Scientist: The target is nicotinamide-nucleotide amidohydrolase PncC from Halodesulfovibrio.

Target sequence: MHIPELSTQIVELGELLRQNKYMLGTAESCTGGLLSMLLTEVSGSSDWFRGTIVSYANEVKESILHVPHETLLEHGAVSEQTALAMVRGVQEALNLQVAISVTGIAGPTGGTEDKPVGTVWIGFALGTQHFALHHVFSGGRADVRYQTAMAAITTLLHELKR

Starting minibinder: MKLLSFEEALKAAEKIAEKQKLKEKGYTLTGSLLLGNLFYWFIYSKGDRRIIIPIFIPYGYDNNNISDLLKAYQ

Every structure and outcome here is a computed prediction, not a laboratory measurement.

What do the binder mutations Ile16Leu, Ile52Thr and Leu69Phe do in the first trial?

Colleague: They are predicted to be harmful, so the starting design remains the current lead. In the binder's third strand, Thr52 keeps the backbone hydrogen bonds to target His134 and Val136 but loses isoleucine's contact with target Leu133. In the helices, Leu16 adds target Val136 and Phe69 reaches target Asp143 and Gln147. Lost hydrophobic packing may outweigh those gains.

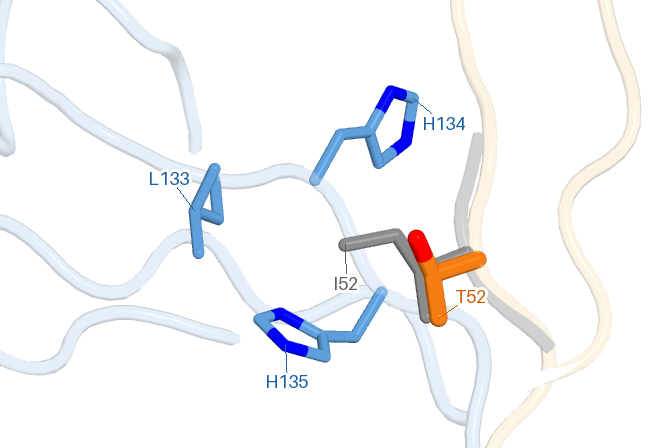
Ile52Thr beside target Leu133, His134 and His135, with the old side chain gray, the new one orange and target residues blue. Each close-up shows one of several predicted models, with close polar atoms joined by dashes; some don't hold up in repeat predictions, and the text doesn't count them.

Scientist: What about Asn65Met and Tyr73Arg?

Colleague: The pair is predicted to be neutral and is not kept. Both sit in loops. Met65 loses a faint contact with target Asp143, while Arg73 only grazes target Met1 and His2, where tyrosine rested against Ile3 and Pro4. Those contacts seem dispensable.

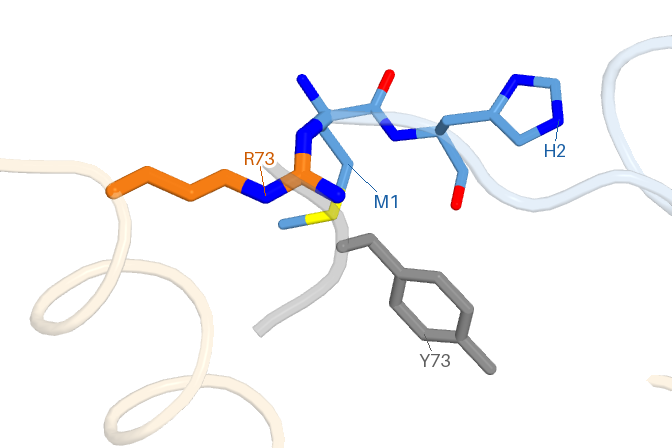
Tyr73Arg near target Met1 and His2, with the old binder overlaid on the new pose.

Scientist: And Asp62Leu with Tyr73Arg and Gln74Arg?

Colleague: Predicted affinity rises, and all three enter the current lead. Binder Asp62 had no stable partner, whereas leucine in this loop lies against target Met1, Asp143 and Gln147. Neither arginine holds a contact. Replacing a negative charge near target Asp143 with a hydrophobic group plausibly helps, though that mutation is not isolated.

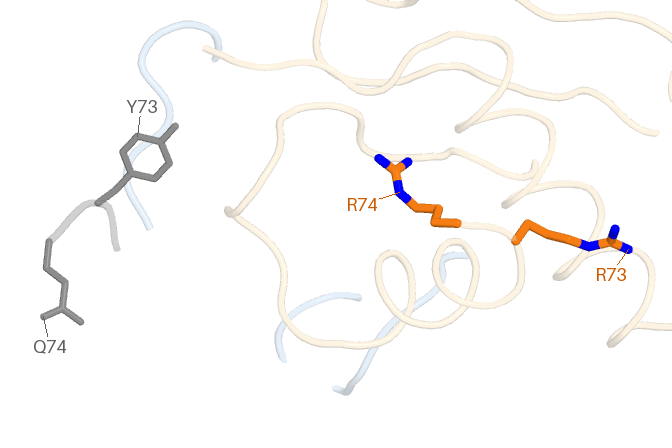
Tyr73Arg and Gln74Arg, with the old binder overlaid on the new pose.

Scientist: How do Gln20Arg and Asn65Met fare?

Colleague: They underperform in silico and are dropped. In the first helix, Arg20 keeps glutamine's contact with target Pro116, adds Val136 and hydrogen-bonds to the Val117 backbone. Position 65 stays unengaged, and binder Phe56 loses target Gln147. These contacts don't clearly explain the decline.

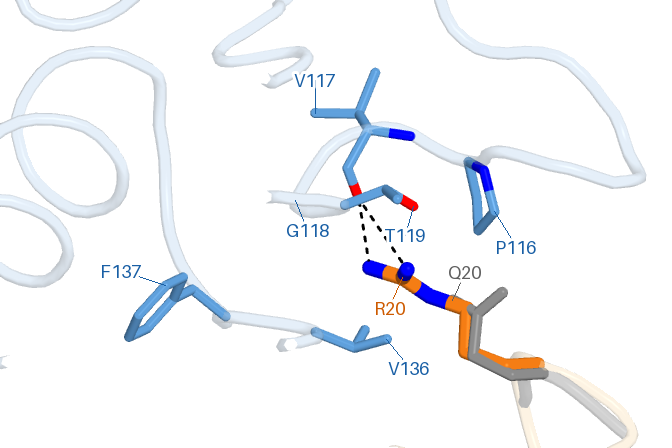
Gln20Arg among target Pro116, Val117, Thr119 and Val136.

Scientist: Suppose Gln20Arg comes with Tyr59Met.

Colleague: Predicted affinity falls sharply, so the current lead stands. Arg20 again bonds to the backbone of target Val117, and loop position 59 has no lasting contact either way. Binder Tyr61 loses target Met1 and binder Leu62 loses target Asp143, which hardly accounts for so large a drop.

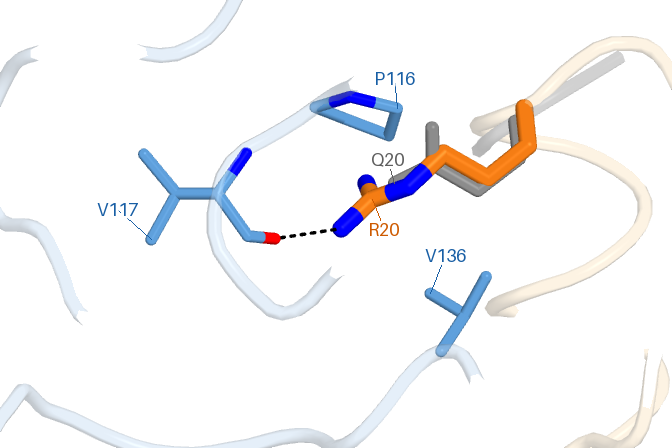
Gln20Arg with target Pro116, Val117 and Val136.

Scientist: And Gln20Arg with Trp41Tyr?

Colleague: This pair outperforms the current lead in silico and is carried forward. In the second strand, Trp41 leaned on target Leu133 and Thr155. Tyr41 instead sits against target His135 and hydrogen-bonds to it and Thr155, while Arg20 repeats its backbone bond. Since Arg20 fared poorly with other partners, tyrosine is the likelier contributor, perhaps because its hydroxyl suits these polar neighbors.

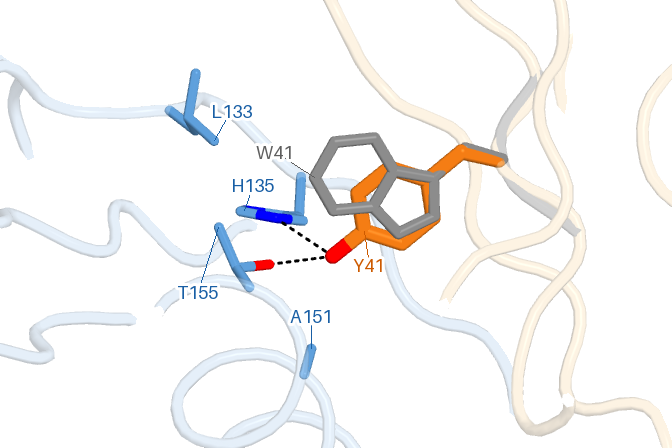
Trp41Tyr with target Leu133, His135, Ala151 and Thr155.

Scientist: What happens with Leu38Gln and Phe39Arg?

Colleague: They are predicted to be strongly deleterious and are discarded. In the second strand, Leu38 touched target Glu5 and Leu6, and Phe39 covered target Gln147, Met150 and Ala151. The variant cannot be placed reliably. Polar or charged groups probably suit this largely nonpolar helical surface badly.

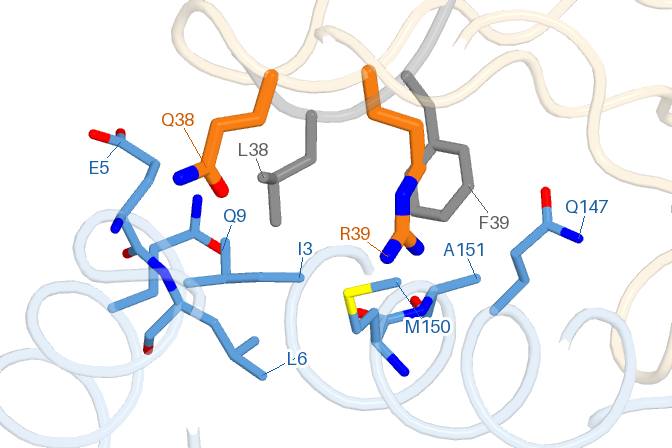
Leu38Gln and Phe39Arg overlaid on the earlier pose, near target Glu5, Leu6, Gln147, Met150 and Ala151.

Scientist: How about Arg20Tyr and Ile66Leu?

Colleague: Predicted affinity holds steady, and the current lead stays. Tyr20 preserves the contact with target Pro116 and the bond to the Val117 backbone, and adds Val136, so a positive charge seems unnecessary here. Position 66, in the second helix, has no firm contact with either side chain.

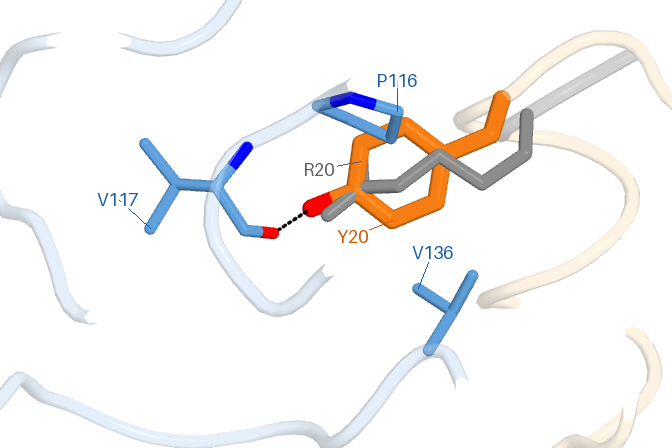
Arg20Tyr beside target Pro116, Val117 and Val136.

Scientist: What do Leu35Phe and Phe56Tyr give?

Colleague: They underperform badly in silico, and neither is kept. Leu35, in the first strand, met target Thr154 and His158, while Phe56, in the third, met target Ile3 and Met150. No dependable binding mode emerges. Extra bulk at 35 or a hydroxyl facing nonpolar residues at 56 could be responsible.

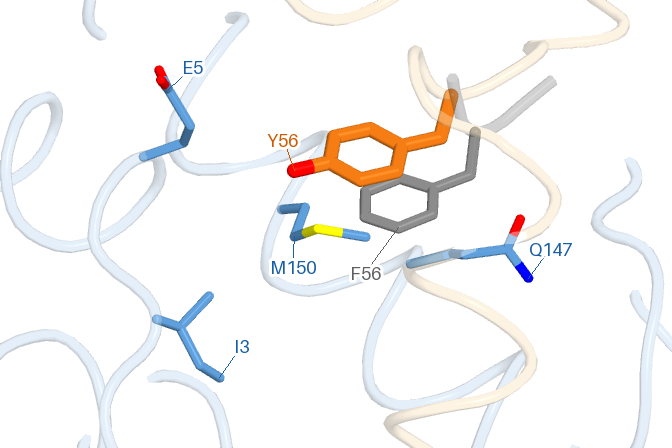
Phe56Tyr with target Ile3, Glu5, Gln147 and Met150.

Scientist: And Lys25Tyr with Phe56Thr?

Colleague: That trial is predicted to be very harmful and is set aside. The binder shifts to another pose. Tyr25 lacks the loop lysine's hydrogen bond to the backbone of target Glu113. Thr56 leaves target Ile3 and Met150, bonding to His135 and touching Val136 and Phe137. Either lost anchor might permit the shift.

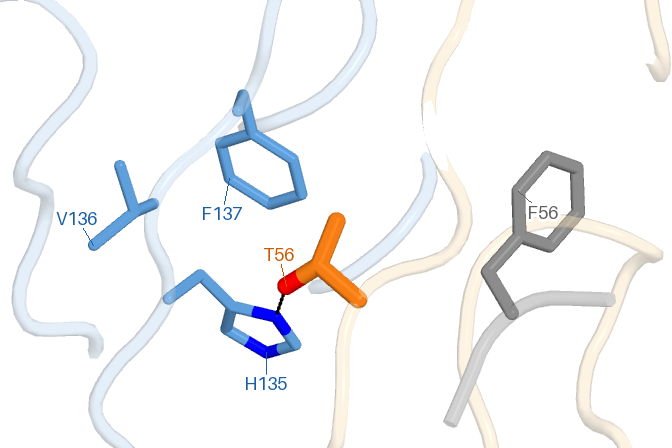
Phe56Thr near target His135, Val136 and Phe137, with the old binder overlaid on the new pose.

Scientist: What of Leu35Ile and Ile52Val?

Colleague: Predicted affinity falls, leaving the current lead in place. Ile35 retains target Thr154 but not His158. Val52 preserves the backbone pairing but, like threonine earlier, loses target Leu133, perhaps because it is too short.

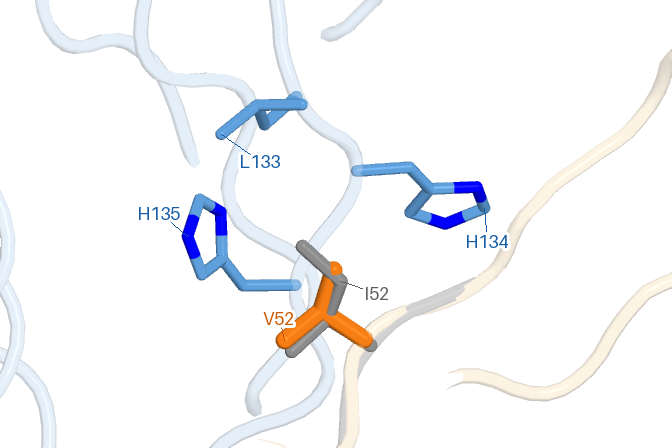
Ile52Val beside target Leu133, His134 and His135.

Scientist: How do Arg50Tyr, Phe56Trp and Asn63Glu compare?

Colleague: They are predicted to be highly deleterious and are dropped. Strand residue Arg50 and loop residue Asn63 only brushed target His134 and Asp143, respectively, whereas Phe56 was seated on target Ile3 and Met150. The new pose is too uncertain to read. Tryptophan may crowd that site, or glutamate may repel target Asp143.

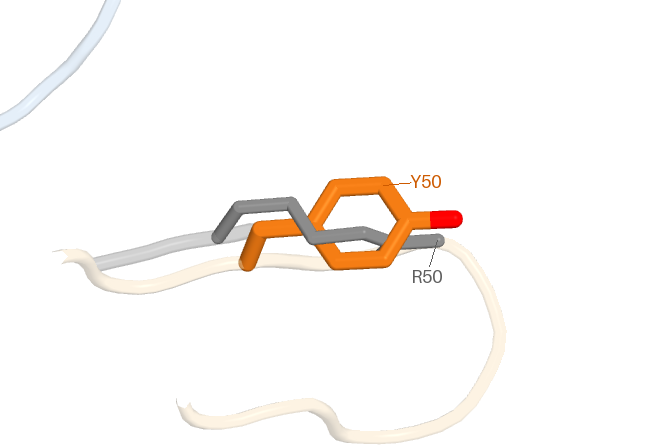
Arg50Tyr, with the variant overlaid on the earlier pose.

Scientist: And Arg50Thr with Ile66Trp?

Colleague: The variant underperforms in silico, so neither stays. Thr50 skims target His134 as arginine did. Where Ile66 had no stable contact, tryptophan spreads over target Ala142, Asp143, Tyr146 and Met150. The added contacts leave this outcome unexplained.

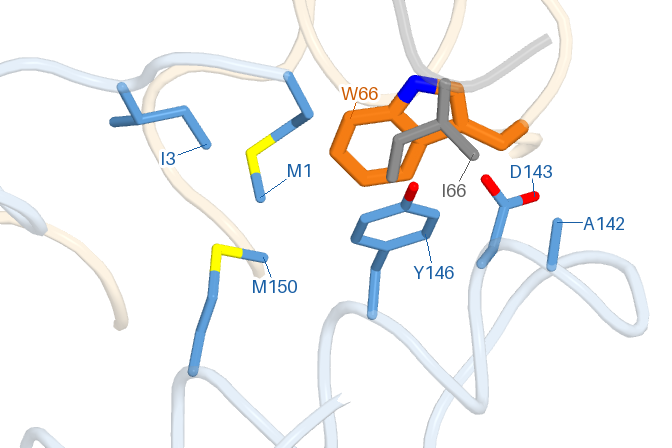
Ile66Trp near target Ala142, Asp143, Tyr146 and Met150, with the old binder overlaid on the new pose.

Scientist: What follows from Ile16Thr, Ile51Asn and Ile53Trp?

Colleague: Predicted affinity falls steeply, and the current lead is unchanged. Ile51 lay against target His134, Ile53 grazed target Val136, and Ile16 grazed target Val136 and Ser138. The variant has no trustworthy placement. Positions 51 and 53 flank binder Ile52, so the mutations may disturb its strand pairing or the binder's fold.

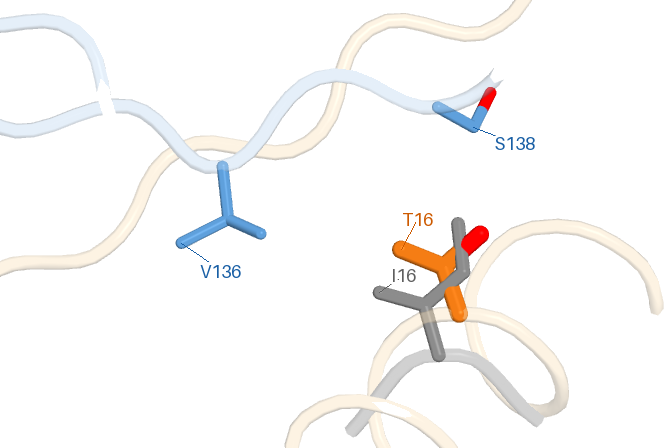
Ile16Thr overlaid on the earlier pose, near target Val136 and Ser138.

Scientist: What about Pro54Ser and Tyr59Met?

Colleague: They are predicted to be beneficial, and both join the current lead. Pro54, in the third strand, rested on target His135 and Phe137. Serine keeps the Phe137 contact, hydrogen-bonds to His135 and pairs its backbone with target Val136. Unlike proline it has a backbone NH, which may extend the strand pairing. Elsewhere, binder Arg20 gains a bond to target Thr119, and binder Tyr41 loses its bond to target His135. Met59 remains unengaged, so serine is the likelier cause, though not isolated.

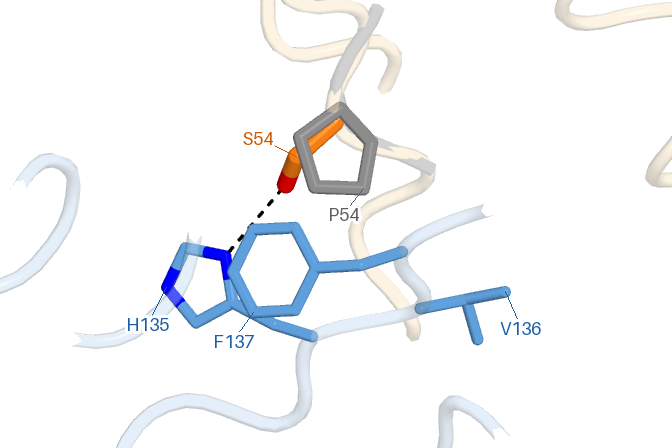
Pro54Ser with target His135, Val136 and Phe137.

Scientist: And Leu35Ile with Asn63Lys?

Colleague: These are predicted to be harmless, but are not adopted. Ile35 keeps target Thr154 and trades Thr155 for His158, while Lys63 loses a backbone hydrogen bond to target Asp143. This tolerance hints that Ile52Val was the costlier partner of Leu35Ile earlier.

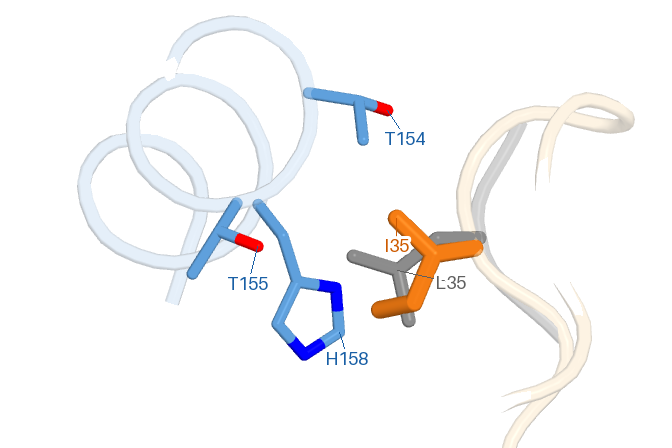
Leu35Ile beside target Thr154, Thr155 and His158.

Scientist: How do Gly36Pro and Ile52Val fare?

Colleague: They underperform severely in silico and are discarded. The loop backbone at Gly36 hydrogen-bonded to target Gln9, which Pro36 scarcely reaches. Val52 again loses target Leu133, and binder Leu38 loses target Leu6. A rigid proline may distort the loop, compounding the reduced packing at 52.

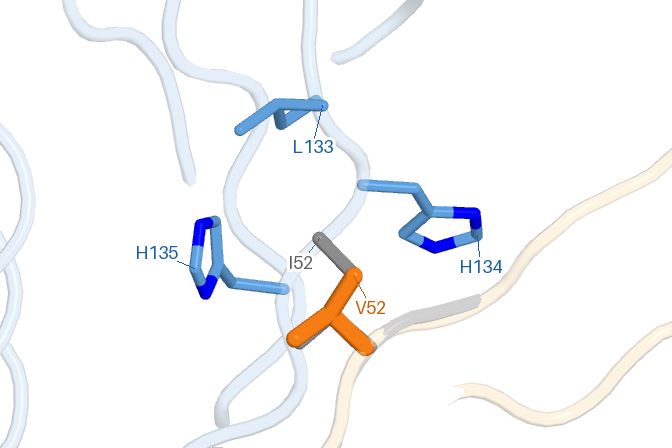
Ile52Val with target Leu133, His134 and His135.

Scientist: What do Leu3Asp, Asn65Met and Leu70Phe do?

Colleague: They are predicted to be very harmful, and none is kept. Binder positions 3, in a loop, and 70, in the second helix, lack stable contacts before and after. Met65 loses only a light touch on target Gly139. Binder Phe39, Tyr41 and Tyr61 shed contacts, but the mutated sites offer no clear explanation.

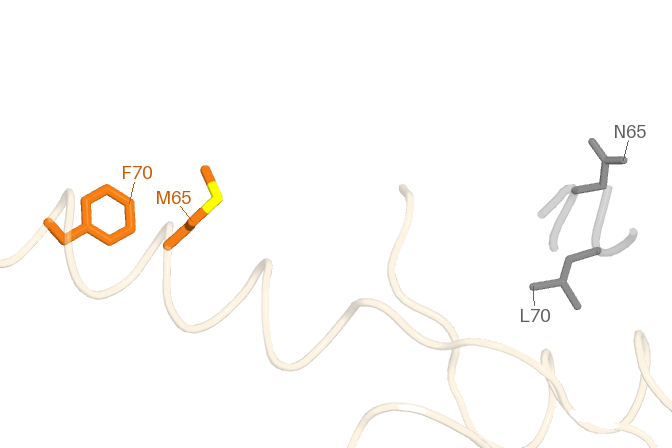
Asn65Met and Leu70Phe, with the old binder overlaid on the new pose.

Scientist: Which design is best overall?

Colleague: The one carrying Gln20Arg, Trp41Tyr, Pro54Ser, Tyr59Met, Asp62Leu, Tyr73Arg and Gln74Arg. It far outperforms the start in silico, with a confidently predicted interface.

Its sequence: MKLLSFEEALKAAEKIAEKRKLKEKGYTLTGSLLLGNLFYYFIYSKGDRRIIISIFIPMGYLNNNISDLLKARR

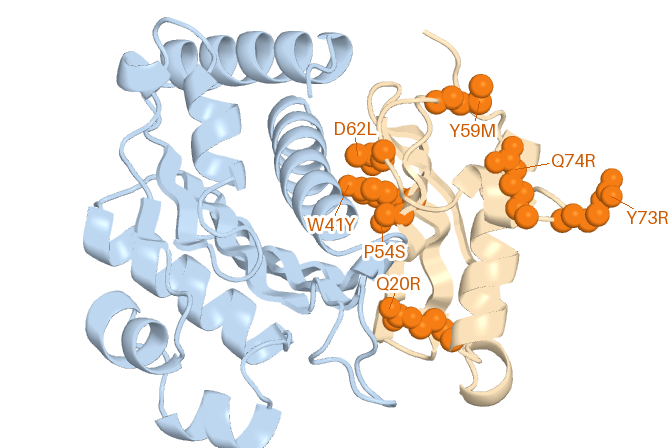
The final complex, with the target pale blue, the binder pale orange and side chains that differ from the start as orange spheres.

Scientist: What does this target want from a binder?

Colleague: The predictions favor a binder strand paired with target His134 and Val136, with isoleucine at 52 to reach target Leu133 and a small hydrogen-bonding residue such as serine at 54. Against the target's helices they favor hydrophobic side chains: leucine or isoleucine at 35, Leu38, Phe39 and Phe56. Binder Tyr61 and Leu62 extend that cover to the target's N-terminus.

Polar links come from binder Tyr41 to target Thr155 and the Ala151 backbone, from binder Gly36 to target Gln9, and from a long donor at 20, arginine or tyrosine, to the backbone of target Val117.

Because the mutations came in groups, each preference is an inference. With that caution, the predictions disfavor polar replacements at 38, 39 and 51, shorter side chains at 52, phenylalanine at 35, proline at 36, and tyrosine, threonine or tryptophan at 56. Nor do they reward extra contact alone, as the Trp66 variant shows.